The target is a carrier domain-containing protein from Ereboglobus, possibly just one domain of it.

Target sequence: MSPQQPDTNPSEKLSRYEPEVREAYARYCETGDVDAVQIVIIAMVREHLPKPSDAPITDEQKLVEDLGYDSLAVAEVVFAIEDTFGLRIETSEIMQISTVGSLKEFIAKKLGPKNE

The starting design is a 94-residue minibinder: SLPLLPLFAPLLPYLTIFYSKEPDDLGPEEIEKNFKEVVEIQRERASKKEREEFRKFRKKVRKRLEKLPGASGRKYSAEEVQEVAEEVLEEMLQ

Folding the sequences together gives this model.
Amino acid sequence: MSPQQPDTNPSEKLSRYEPEVREAYARYCETGDVDAVQIVIIAMVREHLPKPSDAPITDEQKLVEDLGYDSLAVAEVVFAIEDTFGLRIETSEIMQISTVGSLKEFIAKKLGPKNE
Amino acid sequence: SLPLLPLFAPLLPYLTIFYSKEPDDLGPEEIEKNFKEVVEIQRERASKKEREEFRKFRKKVRKRLEKLPGASGRKYSAEEVQEVAEEVLEEMLQ
Repeated sequence: MSPQQPDTNPSEKLSRYEPEVREAYARYCETGDVDAVQIVIIAMVREHLPKPSDAPITDEQKLVEDLGYDSLAVAEVVFAIEDTFGLRIETSEIMQISTVGSLKEFIAKKLGPKNE
Repeated sequence: SLPLLPLFAPLLPYLTIFYSKEPDDLGPEEIEKNFKEVVEIQRERASKKEREEFRKFRKKVRKRLEKLPGASGRKYSAEEVQEVAEEVLEEMLQ
């Protein structure tokens, strides 16, 4: 069972991110490395912060209440994740995501479609 | 130059609402309704490229708003948001 892979060139999708993030995405595309996905998600959450910050982003932080996201930013980071990883996330599912940790967990579940 | 991106027009009222009305001025139901509408507009009407262009546009608008004289930083008038958005859009279409 293969992870769901995007069908586009990985290096082009994340070209404006740091090399570490691009390398993590490439690692996920090549091997299905789930830890690499978490690196990419954190980078995307940081990229979409309304006000740039070097502060650590932790799993307990709420996107809206703690990180200052508005509805446009939440939609945009979710769509960026969908486009990067080739996912579709229903609106009802997006609305249940409140923390960074829940976002990471939800995406990991979507990307791990291996039979059980 | 990109033609006036058709998807930006239906999203501009939401941009204006969020930057001119704080979440405290909107109840949770209205915030949720606005979120659903933003998601629906972008899924129904936008390609991946158009969504990325809107994201770039929104970030430029935010950055320019933060530089306005008076630096309230928290809330802008609807007119300020609309003027800045028009300036940024014209710049991106050049």

The site on the target is largely helical. It combines hydrophobic residues (L72, A75, F79, I94, M95) with acidic ones (E47, D70, E76, E82, D83), bordered by loops carrying R16, P50 and R88. All structures and binding effects here, however plausible, are computed predictions, not measurements.

Every swap is in the binder. Each variant is built on and compared with the current lead, initially the starting design.

## Variant 1

Problem: Do R43K and R51M leave predicted affinity intact?

Solution: No, predicted affinity drops sharply. In the lead, binder R43 (helix 2) and R51 (helix 3) rest against target F79 and form salt bridges with target E82 and D83, respectively. Methionine cannot keep such a bridge, which may matter, but the variant has no reliable pose to inspect.

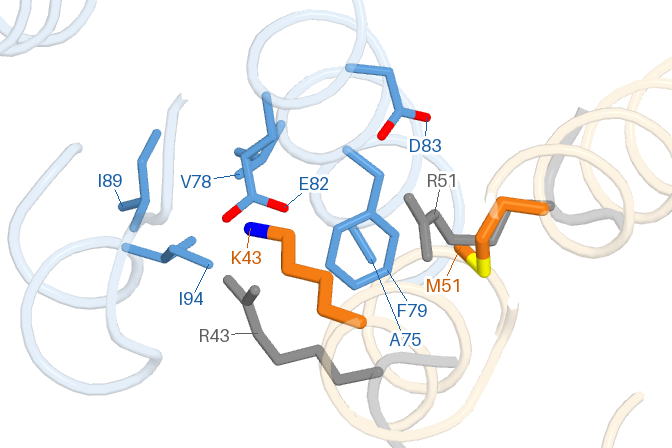
R43K and R51M overlaid on the earlier pose near target F79, E82 and D83, with old side chains gray, new ones orange and target residues blue. In every panel, a dashed line is a polar contact in that particular model; the text follows the consensus of the predictions, so the two can differ.

## Variant 2

Problem: Is the K48P, K59M variant a stronger or weaker binder than the current lead?

Solution: Much stronger, by prediction. At the start of helix 3, binder K48 only grazes target D83, whereas proline sits against it. Proline suits a helix's first turn and may steady it. Position 59 trades a faint contact with target E47 for faint ones with L49 and P50. These small changes hardly explain so large a gain. Both swaps carry forward.

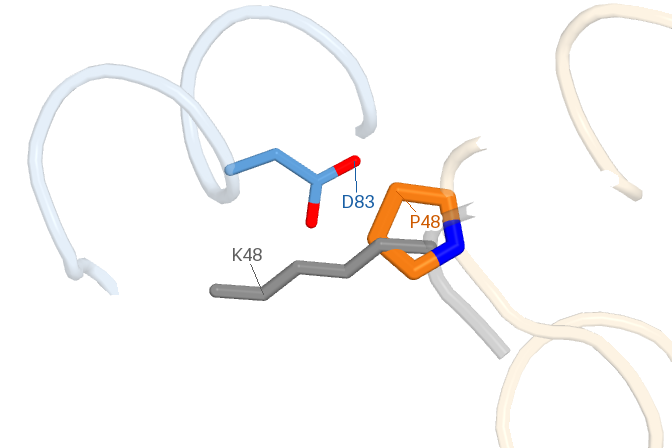
K48P beside target D83.

## Variant 3

Problem: Suppose someone swaps in E32R, R43H and R55V. Is that an upgrade for binding?

Solution: No, a large predicted downgrade. Position 32 still touches target M95. Histidine at 43 hydrogen-bonds to target E82 and R88, but the salt bridge and the bond to I89's backbone disappear. Valine at 55 gives up target E47 and H48. The pose shifts and binder R58 loses its bridge to target D70, so the cost may be spread across several lost pairings.

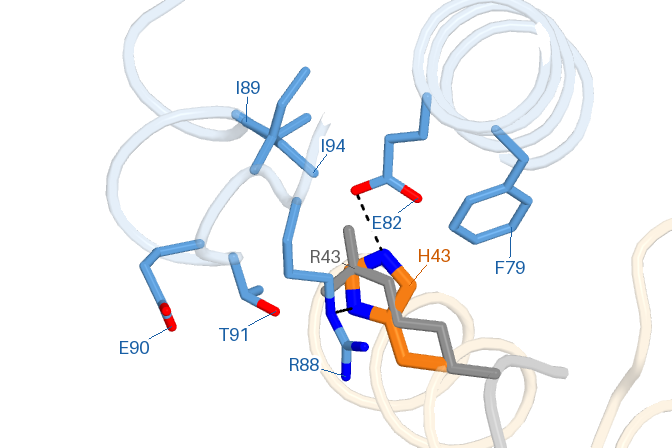
R43H among target F79, E82, R88 and I89.

## Variant 4

Problem: Does predicted affinity survive Y19K, E32M and K36L?

Solution: No, it falls steeply. In the lead, binder Y19 on helix 1 lies against target D70 and hydrogen-bonds to it, while binder E32 and K36 touch target M95 and T91. Losing the tyrosine is a plausible cause, though no dependable pose emerges to check this.

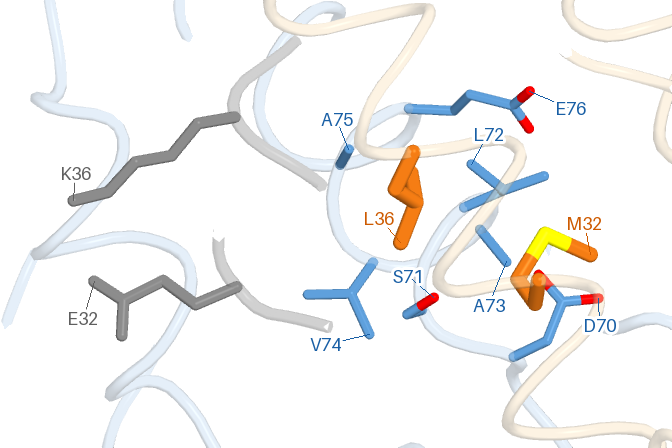
K36L and E32M overlaid on the earlier pose, with target residues D70 through E76.

## Variant 5

Problem: Do K36E and K63R make a stronger or weaker binder?

Solution: Neither; predicted binding is about on par with the lead. Position 36 keeps touching target T91 despite the charge reversal, suggesting that this contact depends little on charge. On helix 3, binder K63 has no steady partner, and arginine only brushes target P50 and P52. Neither swap is kept.

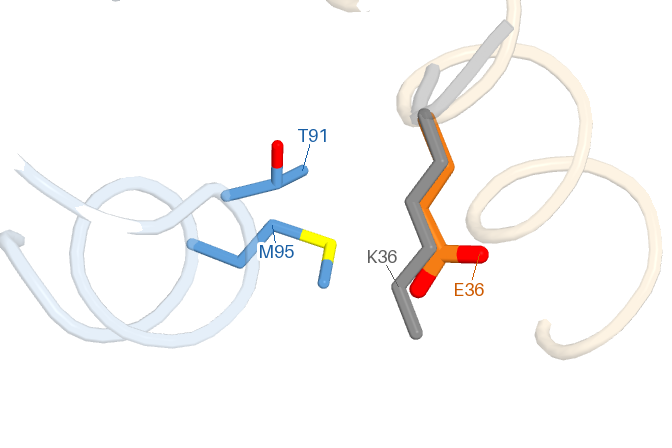
K36E beside target T91 and M95.

## Variant 6

Problem: Would K36L, R58H and R62K be an upgrade?

Solution: No, a predicted downgrade. Leucine at 36 still meets target T91. On helix 3, binder R58 bridges target D70 and E76, where histidine offers only hydrogen bonds. Lysine at 62 keeps the bond to target G68's backbone but loses P50 and the D70 bridge. This acidic patch probably favors arginine's long reach and broad charged tip.

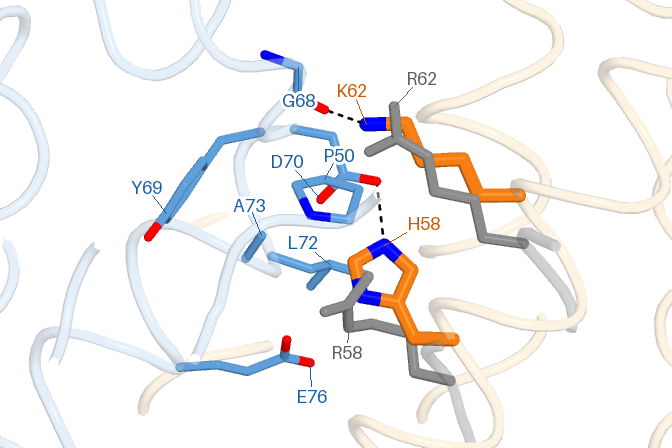
R58H and R62K near target P50, G68, D70 and E76.

## Variant 7

Problem: Is predicted affinity preserved with F18Y and R55E?

Solution: No, it drops a long way. In the lead, binder F18 rests on target L72, and binder R55 bridges target E47 while lying against H48 and E76. The swaps add a hydroxyl near a hydrophobic residue and an acid between two acids. Either might hurt, but the modelled pose is too uncertain to tell.

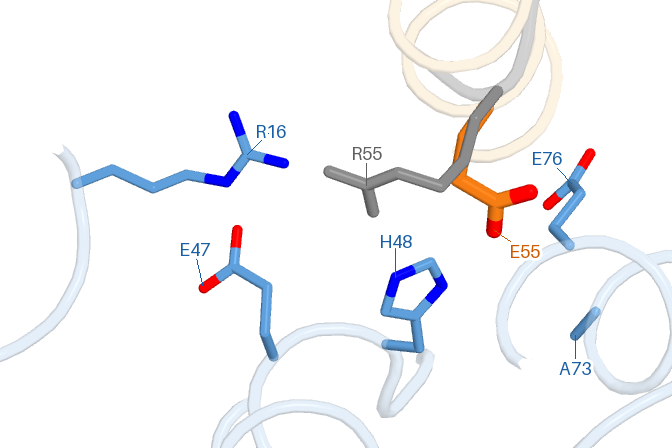
R55E overlaid on the earlier pose near target R16, E47, H48 and E76.

## Variant 8

Problem: Is the R55H, R62I variant stronger or weaker than the lead?

Solution: It is predicted to be far weaker, and no trustworthy pose is found. Both swaps remove a positive charge from helix 3, where the arginines pair with target E47 and D70. Isoleucine's side chain also cannot hydrogen-bond to target G68. How the loss divides between them is unclear.

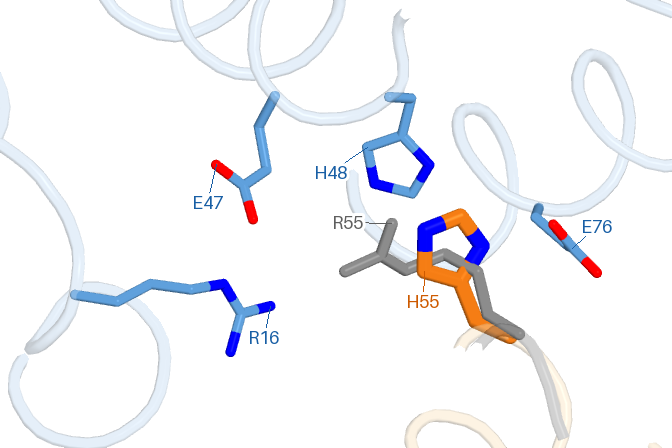
R55H overlaid on the earlier pose near target R16, E47, H48 and E76.

## Variant 9

Problem: Suppose V39P and P48N go in. Does binding improve?

Solution: No, the prediction is a large downgrade. Position 39 keeps target F79 and exchanges T91 for A75 and I94, while asparagine at 48 only skims target D83. Binder Y19 loses target D70, and binder F35 loses target A75. Proline within helix 2 may distort it, and removing proline from the start of helix 3 may add to the cost.

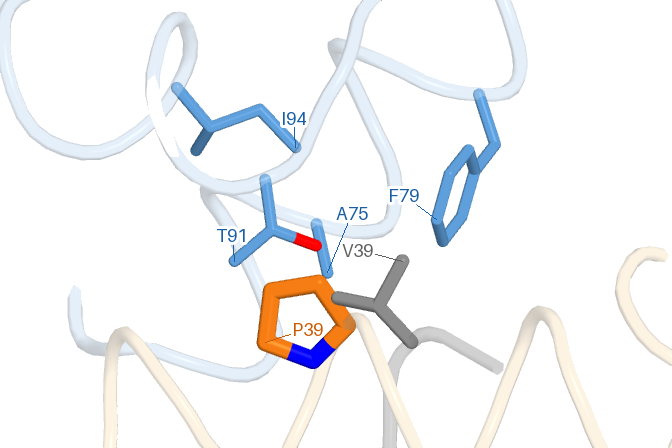
V39P among target A75, F79, T91 and I94.

## Variant 10

Problem: Do L15I, F35T and R55E leave predicted affinity intact?

Solution: No, predicted affinity drops. Position 15 stays marginal beside target L72. On helix 2, binder F35 spans target S71, A75, T91, I94 and M95. Threonine gains hydrogen bonds to S71 but loses A75, T91 and I94. Glutamate at 55 bridges target R16, yet sits near the like-charged E76. The pose shifts, and binder Y19 and R58 lose their bonds to target D70. The new polar contacts apparently cannot repay these losses.

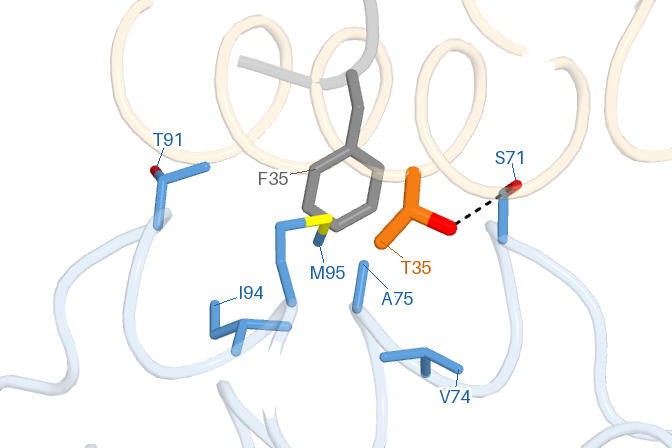
F35T among target S71, V74, A75, I94 and M95.

## Variant 11

Problem: With F35R and K36V, is binding stronger or weaker?

Solution: Far weaker in the model. Of the phenylalanine's partners, arginine retains only target S71, likely because a charged group suits this hydrophobic surface poorly. Valine at 36 keeps target T91 and adds M95. Elsewhere, binder Y19 leaves target D70, and binder R62 loses its bond to target G68.

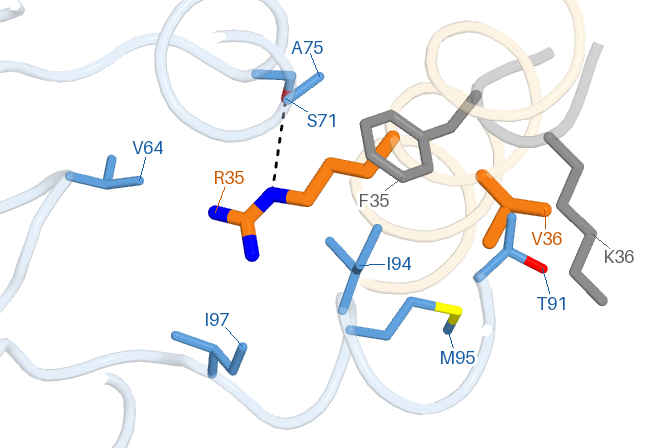
F35R and K36V near target S71, T91, I94 and M95.

## Variant 12

Problem: Would swapping in R55S and K63R be an upgrade?

Solution: Yes, a predicted upgrade. Serine at 55 gives up the bridge to target E47, but removes a positive charge near target R16 and hydrogen-bonds to H48 and E76. Binder M59 now settles against target H48. Arginine at 63, only a glancing contact in variant 5, bonds to the backbone of target L49 and P50 and rests on P52. The smaller serine may let helix 3 seat better, so the swaps could be cooperating. Both carry forward.

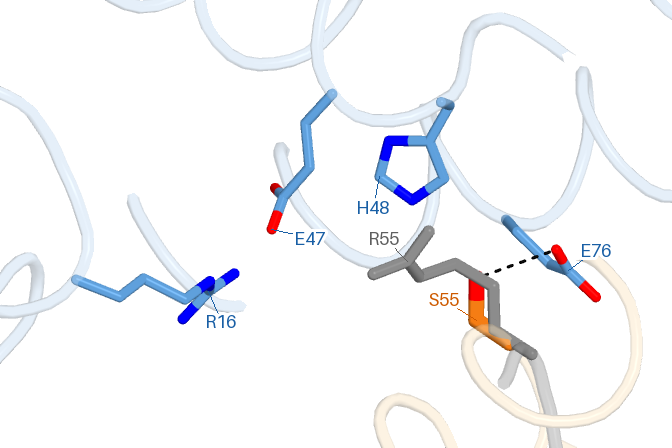
R55S among target R16, E47, H48 and E76.

## Variant 13

Problem: Does predicted affinity hold with Y19L and E52A?

Solution: No, it drops heavily. Leucine at 19 still touches target D70 but lacks tyrosine's hydrogen-bonding hydroxyl. Alanine at 52, on helix 3, loses the salt bridge to target R16 and has no steady partner. Two polar links vanish together, so neither can be singled out.

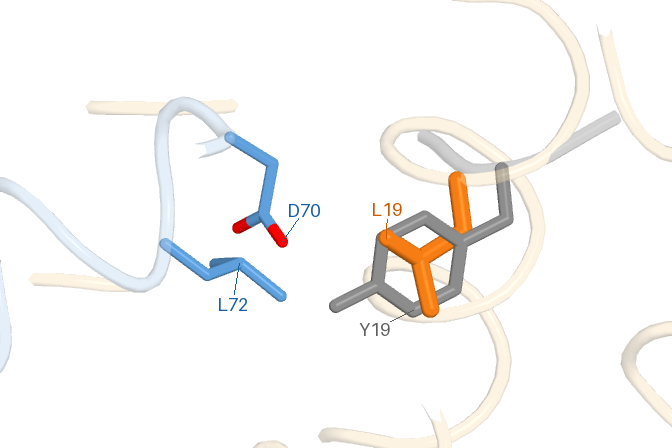
Y19L beside target D70 and L72.

## Variant 14

Problem: Is the V39W, F54K variant a stronger or weaker binder?

Solution: Weaker, according to the prediction. Binder V39 touches target F79 and T91, whereas tryptophan keeps only F79, perhaps being too bulky to fit between them. Position 54 loses its faint contact with target E76. Binder R62 and R63 also lose their bonds to the backbone of target G68 and P50, though R63 finds that of E47.

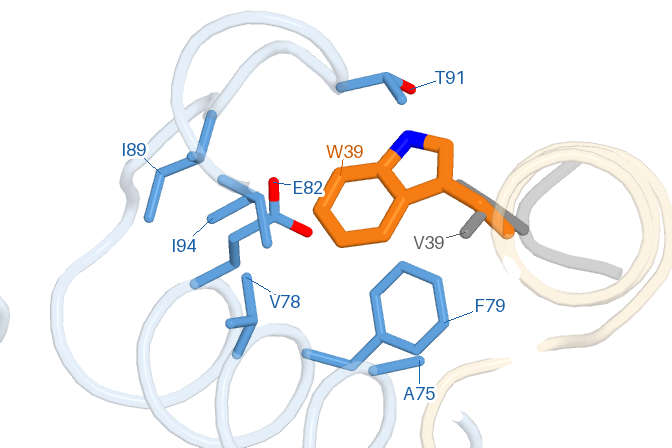
V39W among target A75, F79, T91 and I94.

## Variant 15

Problem: Suppose someone tries F35H and S55D. Is that an upgrade?

Solution: No, binding is expected to weaken. Histidine at 35 keeps only target S71, suggesting that a polar ring cannot replace a hydrophobic one here. Aspartate at 55 still bonds to target H48, but replaces serine's hydrogen bond to E76 with a likely charge repulsion. Binder R58 also loses its bridge to target E76.

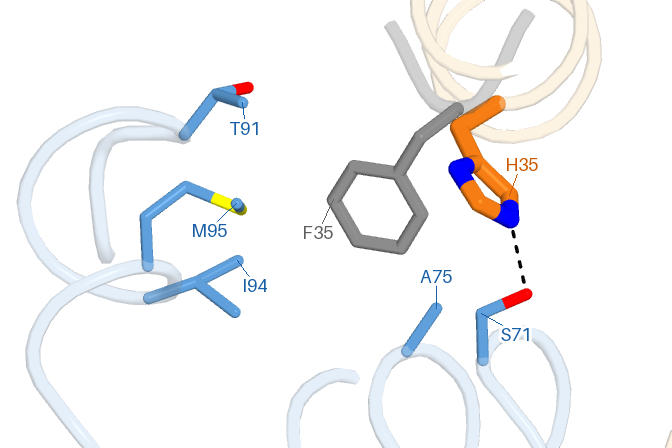
F35H among target S71, A75, I94 and M95.

## Variant 16

Problem: Do V38F, S47T and E52Q leave predicted affinity intact?

Solution: Predicted affinity actually increases. On helix 2, binder V38 touches only target L72, while phenylalanine also reaches A75. Binder loop position 47 has no steady contact either way, and glutamine at 52 reduces the salt bridge with target R16 to a light touch. Extra hydrophobic coverage is the likeliest source of the gain, though it is not tested alone. The R16 bridge looks dispensable, shifting suspicion in variant 13 toward Y19L. All three swaps carry forward.

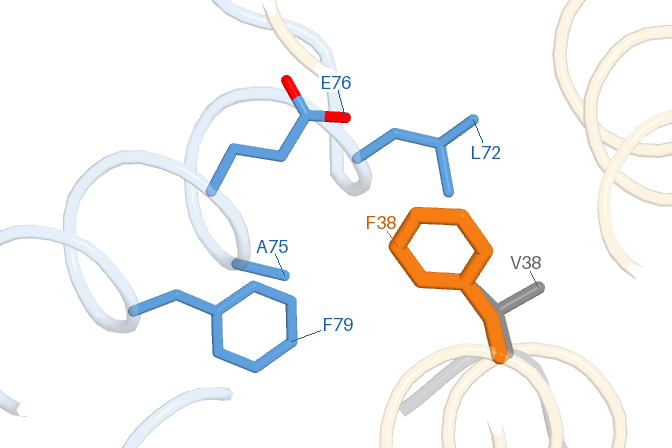
V38F among target L72, A75, E76 and F79.

## Variant 17

Problem: Do F38M, V39A and R51H give a stronger or weaker binder?

Solution: Much weaker, as modelled, with no credible pose. The swaps remove the ring covering target L72 and A75, shrink the side chain meeting F79 and T91, and replace the arginine bridging D83. Any of these could contribute.

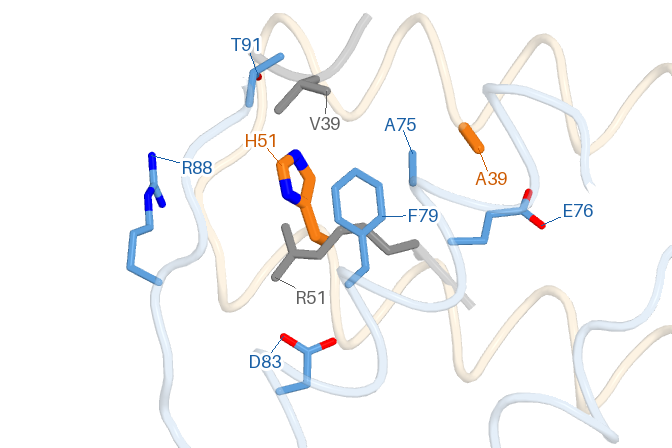
R51H and V39A near target F79, D83 and T91.

## Variant 18

Problem: Would K36E, R43K and G73K be an upgrade for binding?

Solution: No, the prediction is more of a wash. Position 36 again keeps target T91, and binder loop position 73 stays without a steady contact. Lysine at 43 preserves the bridge to target E82 and the bond to I89's backbone, and touches F79. That tolerance points toward R51M as the problem in variant 1, although the lead has changed since. None of these swaps is kept.

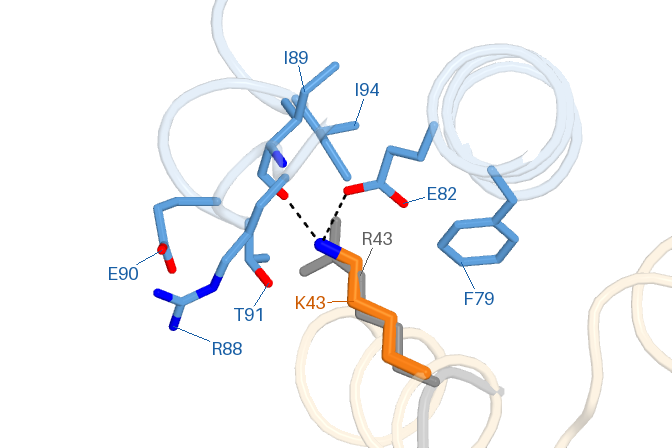
R43K among target F79, E82, R88 and I89.

## What this target wants

The best design is variant 16, carrying V38F, S47T, K48P, E52Q, R55S, K59M and K63R. It has a confidently modelled interface and is predicted to bind far better than the start.

Final sequence: SLPLLPLFAPLLPYLTIFYSKEPDDLGPEEIEKNFKEFVEIQRERATPKERQEFSKFRMKVRRRLEKLPGASGRKYSAEEVQEVAEEVLEEMLQ

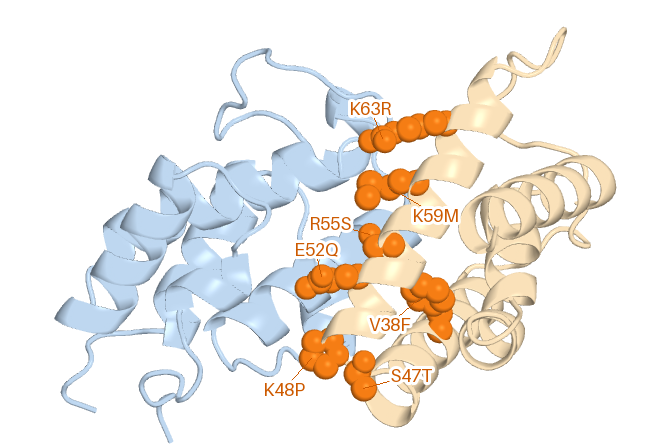
The final complex, with the target pale blue, the binder pale orange and side chains that differ from the start as orange spheres.

Because every variant combines swaps, preferences at single positions are inferences. The predictions favor a hydrophobic center on binder helix 2: phenylalanines at 35 and 38 over target L72, A75, I94 and M95, and a compact valine at 39 against target F79 and T91. On helix 1, they favor keeping binder F18 on target L72 and binder Y19 bonded to target D70.

Around this center, they favor positive charges facing the target's acids: arginine or lysine at 43 for E82, and arginines at 51 for D83, at 58 for D70 and E76, and at 62 for D70. Helix 3 does best with proline at 48, a small neutral hydrogen-bonding serine at 55, methionine at 59 and arginine at 63 reaching the target's loop backbone. Position 36 tolerates either charge, and 52 need not be acidic.

The predictions argue against polar or charged residues at 35, proline or great bulk at 39, acids at 55, and giving up binder Y19 or the arginines at 51, 58 and 62.